The target is a YokE-like PH domain-containing protein, with the sequence: MGFLDSLNNKNKLGKYSLESDKVEIIKIKEILKEQEECLWFISASVFNRIWIVSVTNMRLILVRKKLNKELEIKNFFIDEISEVDVQKGALLSKLLLKMNDVNIEFSNVENLYLDKFLELLNTQINNKPKELSKRKAEKKCQKERIAQLKRDKVPYCPKCKSTSLTYQNKKLSIGRAVVGSFIGGENGAILGGLSSKKGYVKCLKCGHRWKI

The starting design is a 94-residue minibinder: GNEMLEEAIEVLEDLYVFVEDFEDGKPILEATVLNMLTDRAKQLSGEYSPLMKDLLERSKEILKNNGDEESKRKLLKMIREAIDELKREKRRRQ

Here is the predicted structure of the unmutated complex.
Amino acid sequence: MGFLDSLNNKNKLGKYSLESDKVEIIKIKEILKEQEECLWFISASVFNRIWIVSVTNMRLILVRKKLNKELEIKNFFIDEISEVDVQKGALLSKLLLKMNDVNIEFSNVENLYLDKFLELLNTQINNKPKELSKRKAEKKCQKERIAQLKRDKVPYCPKCKSTSLTYQNKKLSIGRAVVGSFIGGENGAILGGLSSKKGYVKCLKCGHRWKI
Amino acid sequence: GNEMLEEAIEVLEDLYVFVEDFEDGKPILEATVLNMLTDRAKQLSGEYSPLMKDLLERSKEILKNNGDEESKRKLLKMIREAIDELKREKRRRQ
Repeated sequence: MGFLDSLNNKNKLGKYSLESDKVEIIKIKEILKEQEECLWFISASVFNRIWIVSVTNMRLILVRKKLNKELEIKNFFIDEISEVDVQKGALLSKLLLKMNDVNIEFSNVENLYLDKFLELLNTQINNKPKELSKRKAEKKCQKERIAQLKRDKVPYCPKCKSTSLTYQNKKLSIGRAVVGSFIGGENGAILGGLSSKKGYVKCLKCGHRWKI
Repeated sequence: GNEMLEEAIEVLEDLYVFVEDFEDGKPILEATVLNMLTDRAKQLSGEYSPLMKDLLERSKEILKNNGDEESKRKLLKMIREAIDELKREKRRRQ
């Protein structure tokens, strides 16, 4: 161990350094949002794959390298984590993240980095950042809106939840598209009697298309 | 279906990336990753192929020994050839 290696140990955040040349770490830094920072790094097995995991003030960022330096990225936002259970082993531990209606298991977490990771993660869970609280309020509002749309039997885009929809029949698309565009997909414009097997619905807001 | 063939290809691709990026001095992590890849290979069948078993064992030997760059290069070539063979089989099934 050289003199420079001793100085660099102070720049580590758990298992990895922000100054690492690893493409995964470079990518994590690249995708950080404004006012987001990496607090700690571990590695973990999730979804039967090994990931570099960073806890930030907003989320857990998971990155793994695939062949030809292609990267796979997943995010678990802190405002969607209600609880973290720990099963400690001798050298490697398991974490169970309880998220809304699903549980995500992190395994093969090295005990050396685990306690600080948990401390920081639980701090962020209990101290929900302003941006995450805004996202959660927006999700709650949209959930209530969707429930109302379902009660009123109003069709909506499965991707963006807009009610601005048009119906297009592949054989008659010009005529039907003009009618749908004019209405802007208002309530009741969709299609109890006209959902033919040959047509699709298009969202005027985001462009998503699907068959009825 | 082809889900087991696609996972076999992915196991070998992940092994390739791991061997290519071997770092000296971190044997616990590297052993853990190899054990996980071995378990993935075993779940693909009741018995994983002799070639995949051989490649995993060779990877473990490079980890245990300070394998030279030539041995690492030979292993990477063998893994690539296995990947290519499985990808040819995938195309044939299409």

The site is rich in positive charge. Target residues R49, R64, K65 and K66 lie in strands, with nonpolar surface supplied by I50 and the loop leucines L67 and L92. Helix 1 of the binder meets the charges with a row of acids, E7, E10, D14 and D21, while its E13, Y16 and V17 gather around target L67. Helix 2 lies across target N48, R49 and I50 and extends to L92 and N108. Every structure and binding outcome described here comes from computation, and none from measurement.

## Mutant 1: E10D+M36E

Variant E10D+M36E is predicted to be a poorer binder than the starting design, which serves as the first working design. Binder E10 forms a salt bridge with target R49, and M36 rests against target N48, R49 and I50. The mutant has no reliable pose. A shorter acid may reach R49 less well, or a charge may sit badly beside I50, but the two effects cannot be separated.

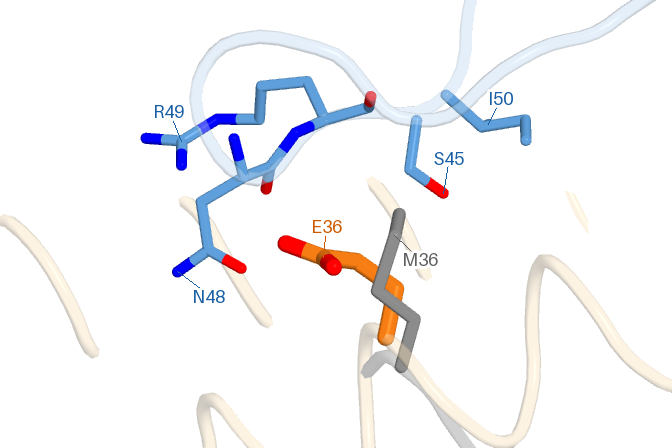
M36E, overlaid on the earlier pose, with the old side chain gray, the new one orange, and target S45, N48, R49 and I50 blue. Here and below, any dashes link polar atoms that lie close in one sampled model; the text follows the consensus of the predictions, so the two can differ.

## Mutant 2: T32H

The computed effect of T32H on binding is neutral. On helix 2, threonine touches target L92 and N108, whereas histidine keeps only L92. The position seems to have room for a ring without profiting from it, and T32 stays.

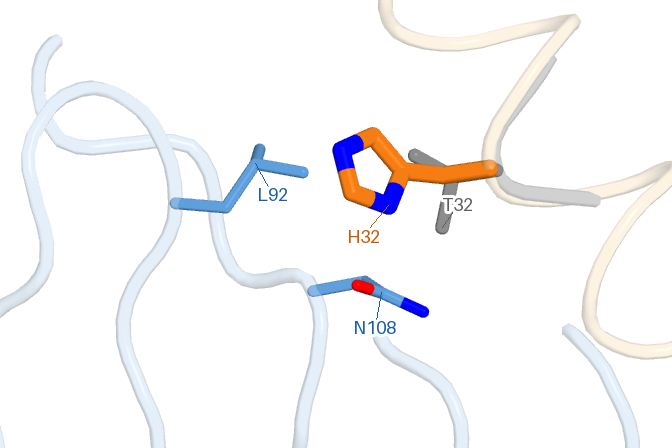
T32H beside target L92 and N108, with the old binder overlaid on the new pose.

## Mutant 3: E13D+D21G

Carrying E13D+D21G, the binder is expected to interact far more weakly than the working design. Binder E13 leans on target L67 and D21 pairs with target K65, but the mutant cannot be placed with confidence. Aspartate shortens the first side chain, while glycine removes the second and may loosen helix 1. Either could be responsible.

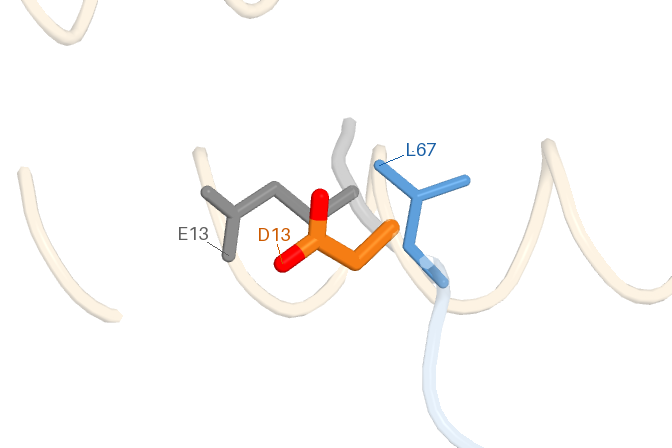
E13D beside target L67.

## Mutant 4: D14Y

In the models, D14Y appears to compromise binding severely. From helix 1, D14 bridges two target arginines, R49 and R64, and with tyrosine no dependable pose emerges. A bulky neutral ring is probably a poor substitute for a compact acid between two positive charges.

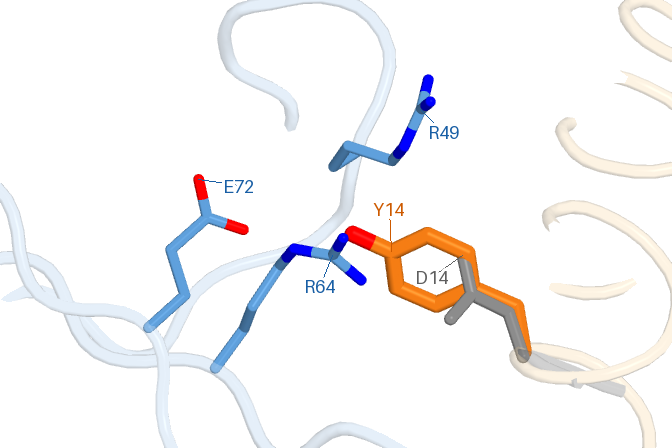
D14Y, overlaid on the earlier pose, with target R49, R64 and E72.

## Mutant 5: V33L

Variant V33L is modelled as roughly equivalent to the working design. Both side chains reach from helix 2 to target I50, so the extra carbon apparently adds little to an existing hydrophobic contact. Valine is retained.

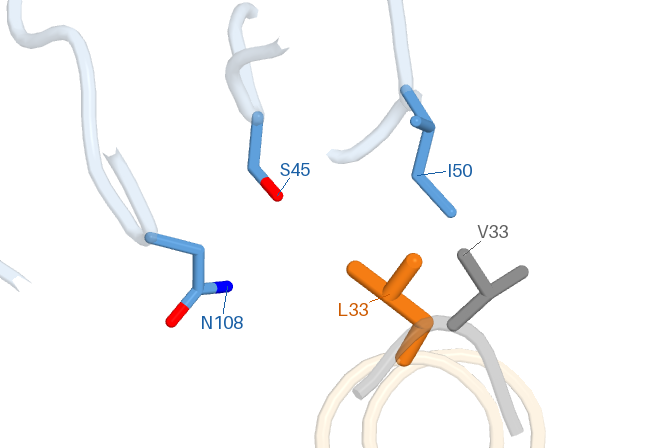
V33L with target S45, I50 and N108.

## Mutant 6: E13I+M36Q

The predicted effect of E13I+M36Q on binding is strongly detrimental. The mutations alter the contacts of binder E13 with target L67 and of binder M36 with target N48, R49 and I50, and the pose becomes uncertain. Isoleucine might seem a natural partner for a leucine, but this pair alone cannot show which mutation does the harm.

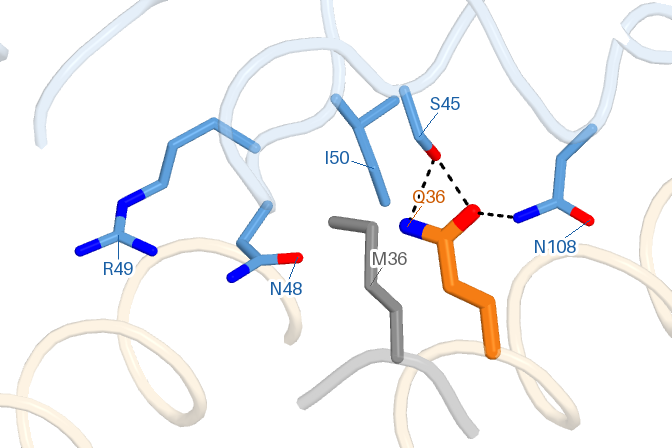
M36Q with target S45, N48, R49, I50 and N108.

## Mutant 7: E13T

With E13T alone, the modelled interaction is much weaker than that of the working design. No convincing pose replaces the one in which E13 meets target L67. Glutamate offers reach, a charge suited to a basic site and good helix propensity. Threonine, short and branched near the backbone, gives up all three, and any of them may matter.

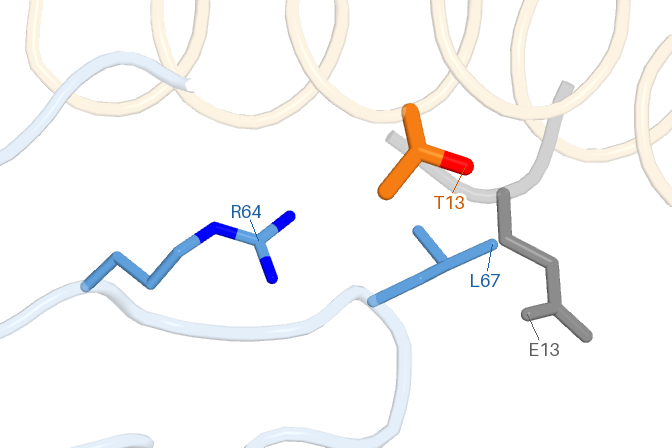
E13T with target R64 and L67.

## Mutant 8: D21Y

By prediction, D21Y appears to weaken binding greatly. Tyrosine cannot reproduce the salt bridge from binder D21 to target K65, and the mutant finds no settled position. Since the glycine in mutant 3 also removes this acid, lost charge is a plausible common cause.

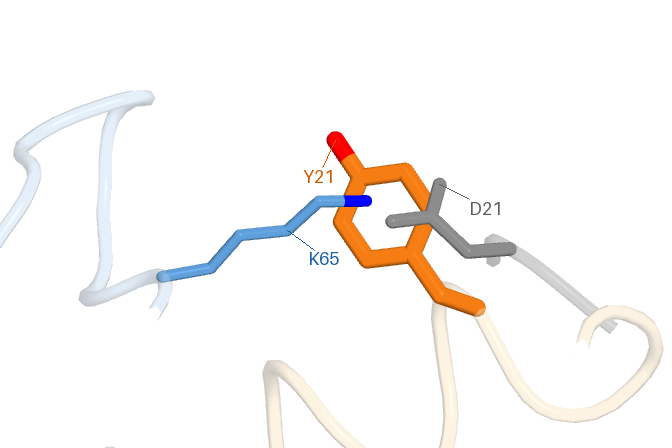
D21Y beside target K65.

## Mutant 9: E10Q

Variant E10Q behaves in the models as a badly compromised binder. The salt bridge from binder E10 to target R49 is no longer possible, and the pose is unreliable. Glutamine nearly matches glutamate in size and can still form hydrogen bonds, which suggests that the charge itself is needed.

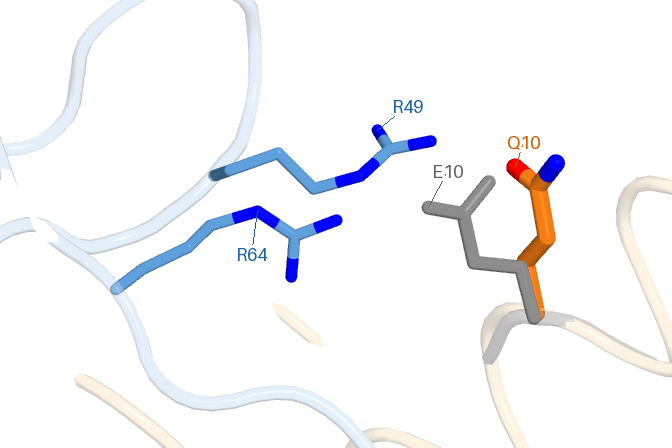
E10Q, overlaid on the earlier pose, with target R49 and R64.

## Mutant 10: M36Q+R80H

The expected effect of M36Q+R80H on binding is neutral, and neither mutation is kept. Binder Q36 still touches target I50 and trades the contacts with N48 and R49 for a hydrogen bond to target S45. On helix 4, H80 gives up the contact that R80 makes with target L67. This tolerance of Q36 points to E13I as the likelier problem in mutant 6.

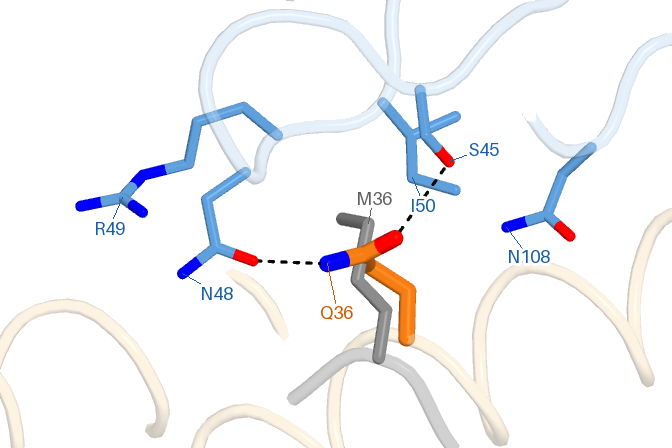
M36Q among target S45, N48, R49, I50 and N108.

## Mutant 11: D14W

Carrying D14W, the binder forms a far weaker predicted interaction than the working design. As with tyrosine, a large ring replaces the acid that pairs with target R49 and R64, and no trustworthy pose results. Aromatic rings can stack against arginine, but that does not seem to compensate here.

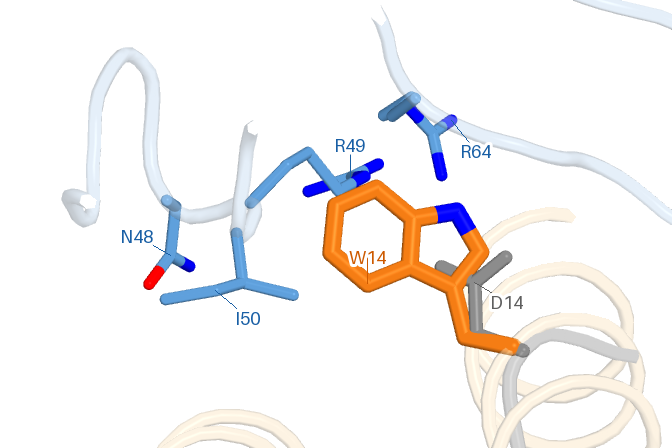
D14W, overlaid on the earlier pose, with target N48, R49, I50 and R64.

## Mutant 12: D14S+M36E

In the calculations, D14S+M36E appears to impair binding sharply. Serine removes the salt bridges to target R49 and R64, glutamate puts a charge where M36 meets target I50, and the binder's placement is uncertain. Serine is small, hinting that bulk is not the only problem at position 14, although M36E may share the blame.

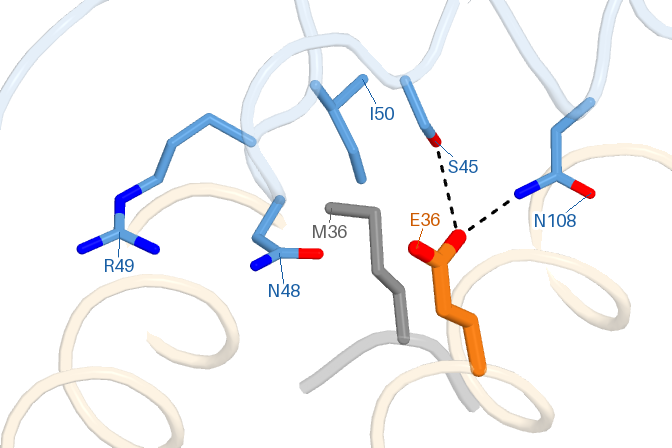
M36E with target S45, N48, R49, I50 and N108.

## Mutant 13: E10Y+V17D

Variant E10Y+V17D is computed to be a much poorer binder. It loses an acidic partner for target R49 along with the valine that nestles against target K65, K66 and L67, and it has no well-defined pose. Given E10Q, the lost charge at position 10 could suffice, so the cost of V17D remains unknown.

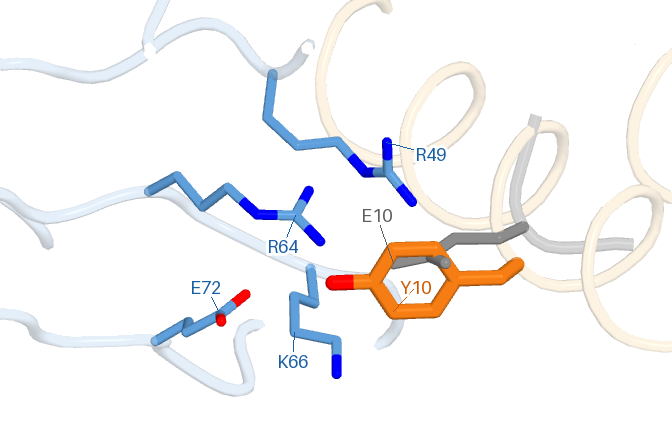
E10Y, overlaid on the earlier pose, with target R49, R64, K66 and E72.

## Mutant 14: E7Q+L29Y

The modelled effect of E7Q+L29Y on binding is detrimental. Binder E7 forms another salt bridge to target R49, while L29 on helix 2 only grazes target K15, S43 and E110. With no secure pose for the mutant, lost charge and added bulk are both possible causes. The starting sequence remains the working design.

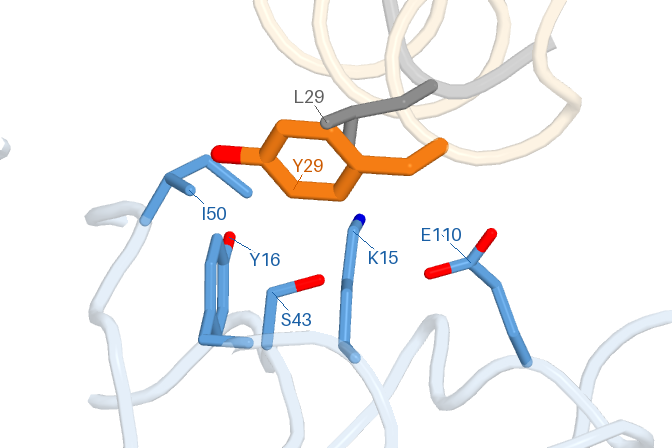
L29Y with target K15, Y16, S43, I50 and E110.

## Mutant 15: T32I

Carrying T32I, the binder is predicted to interact more strongly than the working design. Isoleucine keeps both of threonine's contacts, target L92 and N108, although binder V33 loses its contact with target I50. The side chain remains branched but exchanges a hydroxyl for hydrocarbon, which probably suits L92 better than threonine or histidine does. T32I enters the working design.

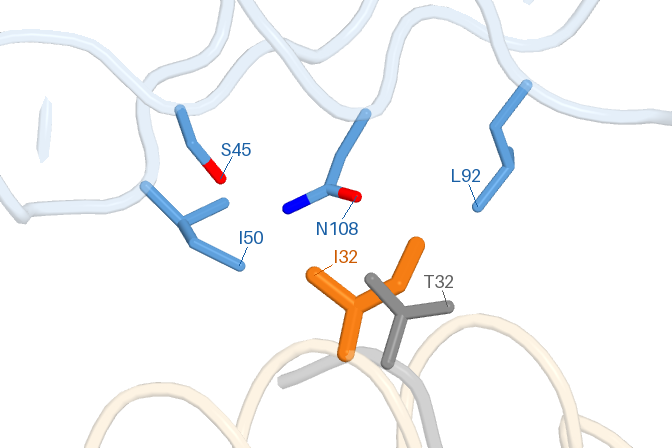
T32I with target S45, I50, L92 and N108.

## Mutant 16: F22N+L37F

In the predictions, F22N+L37F appears to boost binding greatly over the T32I design, and both mutations are kept. Neither binder position 22, in a loop, nor 37, on helix 2, contacts the target consistently before or after.

The pose shifts, however. Binder D14 exchanges its salt bridge to target R49 for a packing contact and gains a hydrogen bond to the backbone of target I50. Binder F18 also comes to rest on I50, while V17 leaves target K66 and M36 leaves target N48. The mutations may change how the binder's helices sit together, but their own contacts do not explain the gain, and neither can be credited alone.

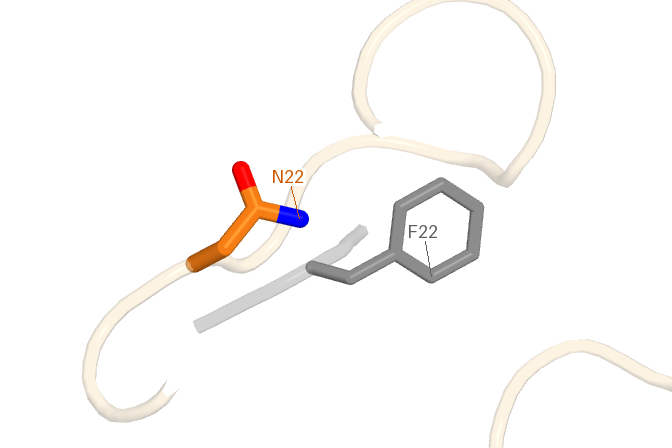
F22N, with the old binder overlaid on the new pose and no target residue near enough to draw.

## What the target asks of a binder

The best design carries F22N+T32I+L37F, has a confidently modelled interface, and is predicted to bind far better than the start. Its sequence is: GNEMLEEAIEVLEDLYVFVEDNEDGKPILEAIVLNMFTDRAKQLSGEYSPLMKDLLERSKEILKNNGDEESKRKLLKMIREAIDELKREKRRRQ

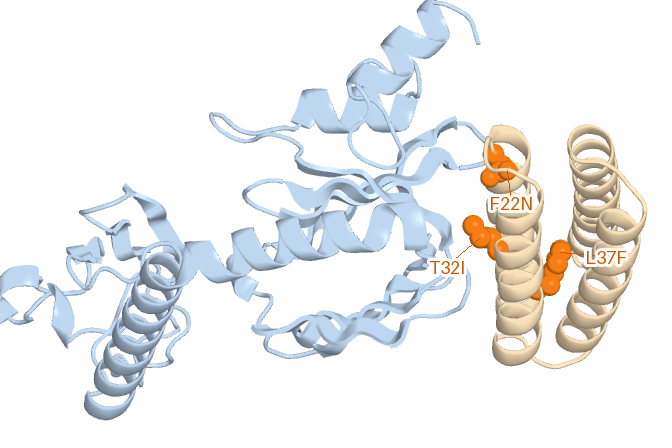
The final complex, with the target pale blue, the binder pale orange, and the side chains changed by F22N+T32I+L37F as orange spheres.

The predictions favor an acidic face on helix 1, with E7 and E10 directed at target R49, D14 at target R64 and the I50 backbone, and D21 at target K65. Single mutations support keeping the acids at 10, 14 and 21, as well as glutamate at 13, which joins binder Y16 and V17 around target L67.

Beside these charges, the models favor nonpolar cover for the target's hydrophobic residues. Isoleucine at binder position 32, against target L92, has the most direct support. The final pose also sets binder A31 on L92, I28 on L91, and F18 and M36 on I50. Binder positions 33, 36 and 80 tolerate some change in the starting design, and N22 and F37 are favored as a pair despite making no steady target contact.

The changes to avoid, on these predictions, are neutralizing E10, placing aromatic rings at 14 or 21, and shortening or branching the side chain at 13. New acids at 17 or 36 are also suspect, though they appear only alongside other mutations. This basic site seems to reward negative charge in particular places, with hydrophobic contact alongside.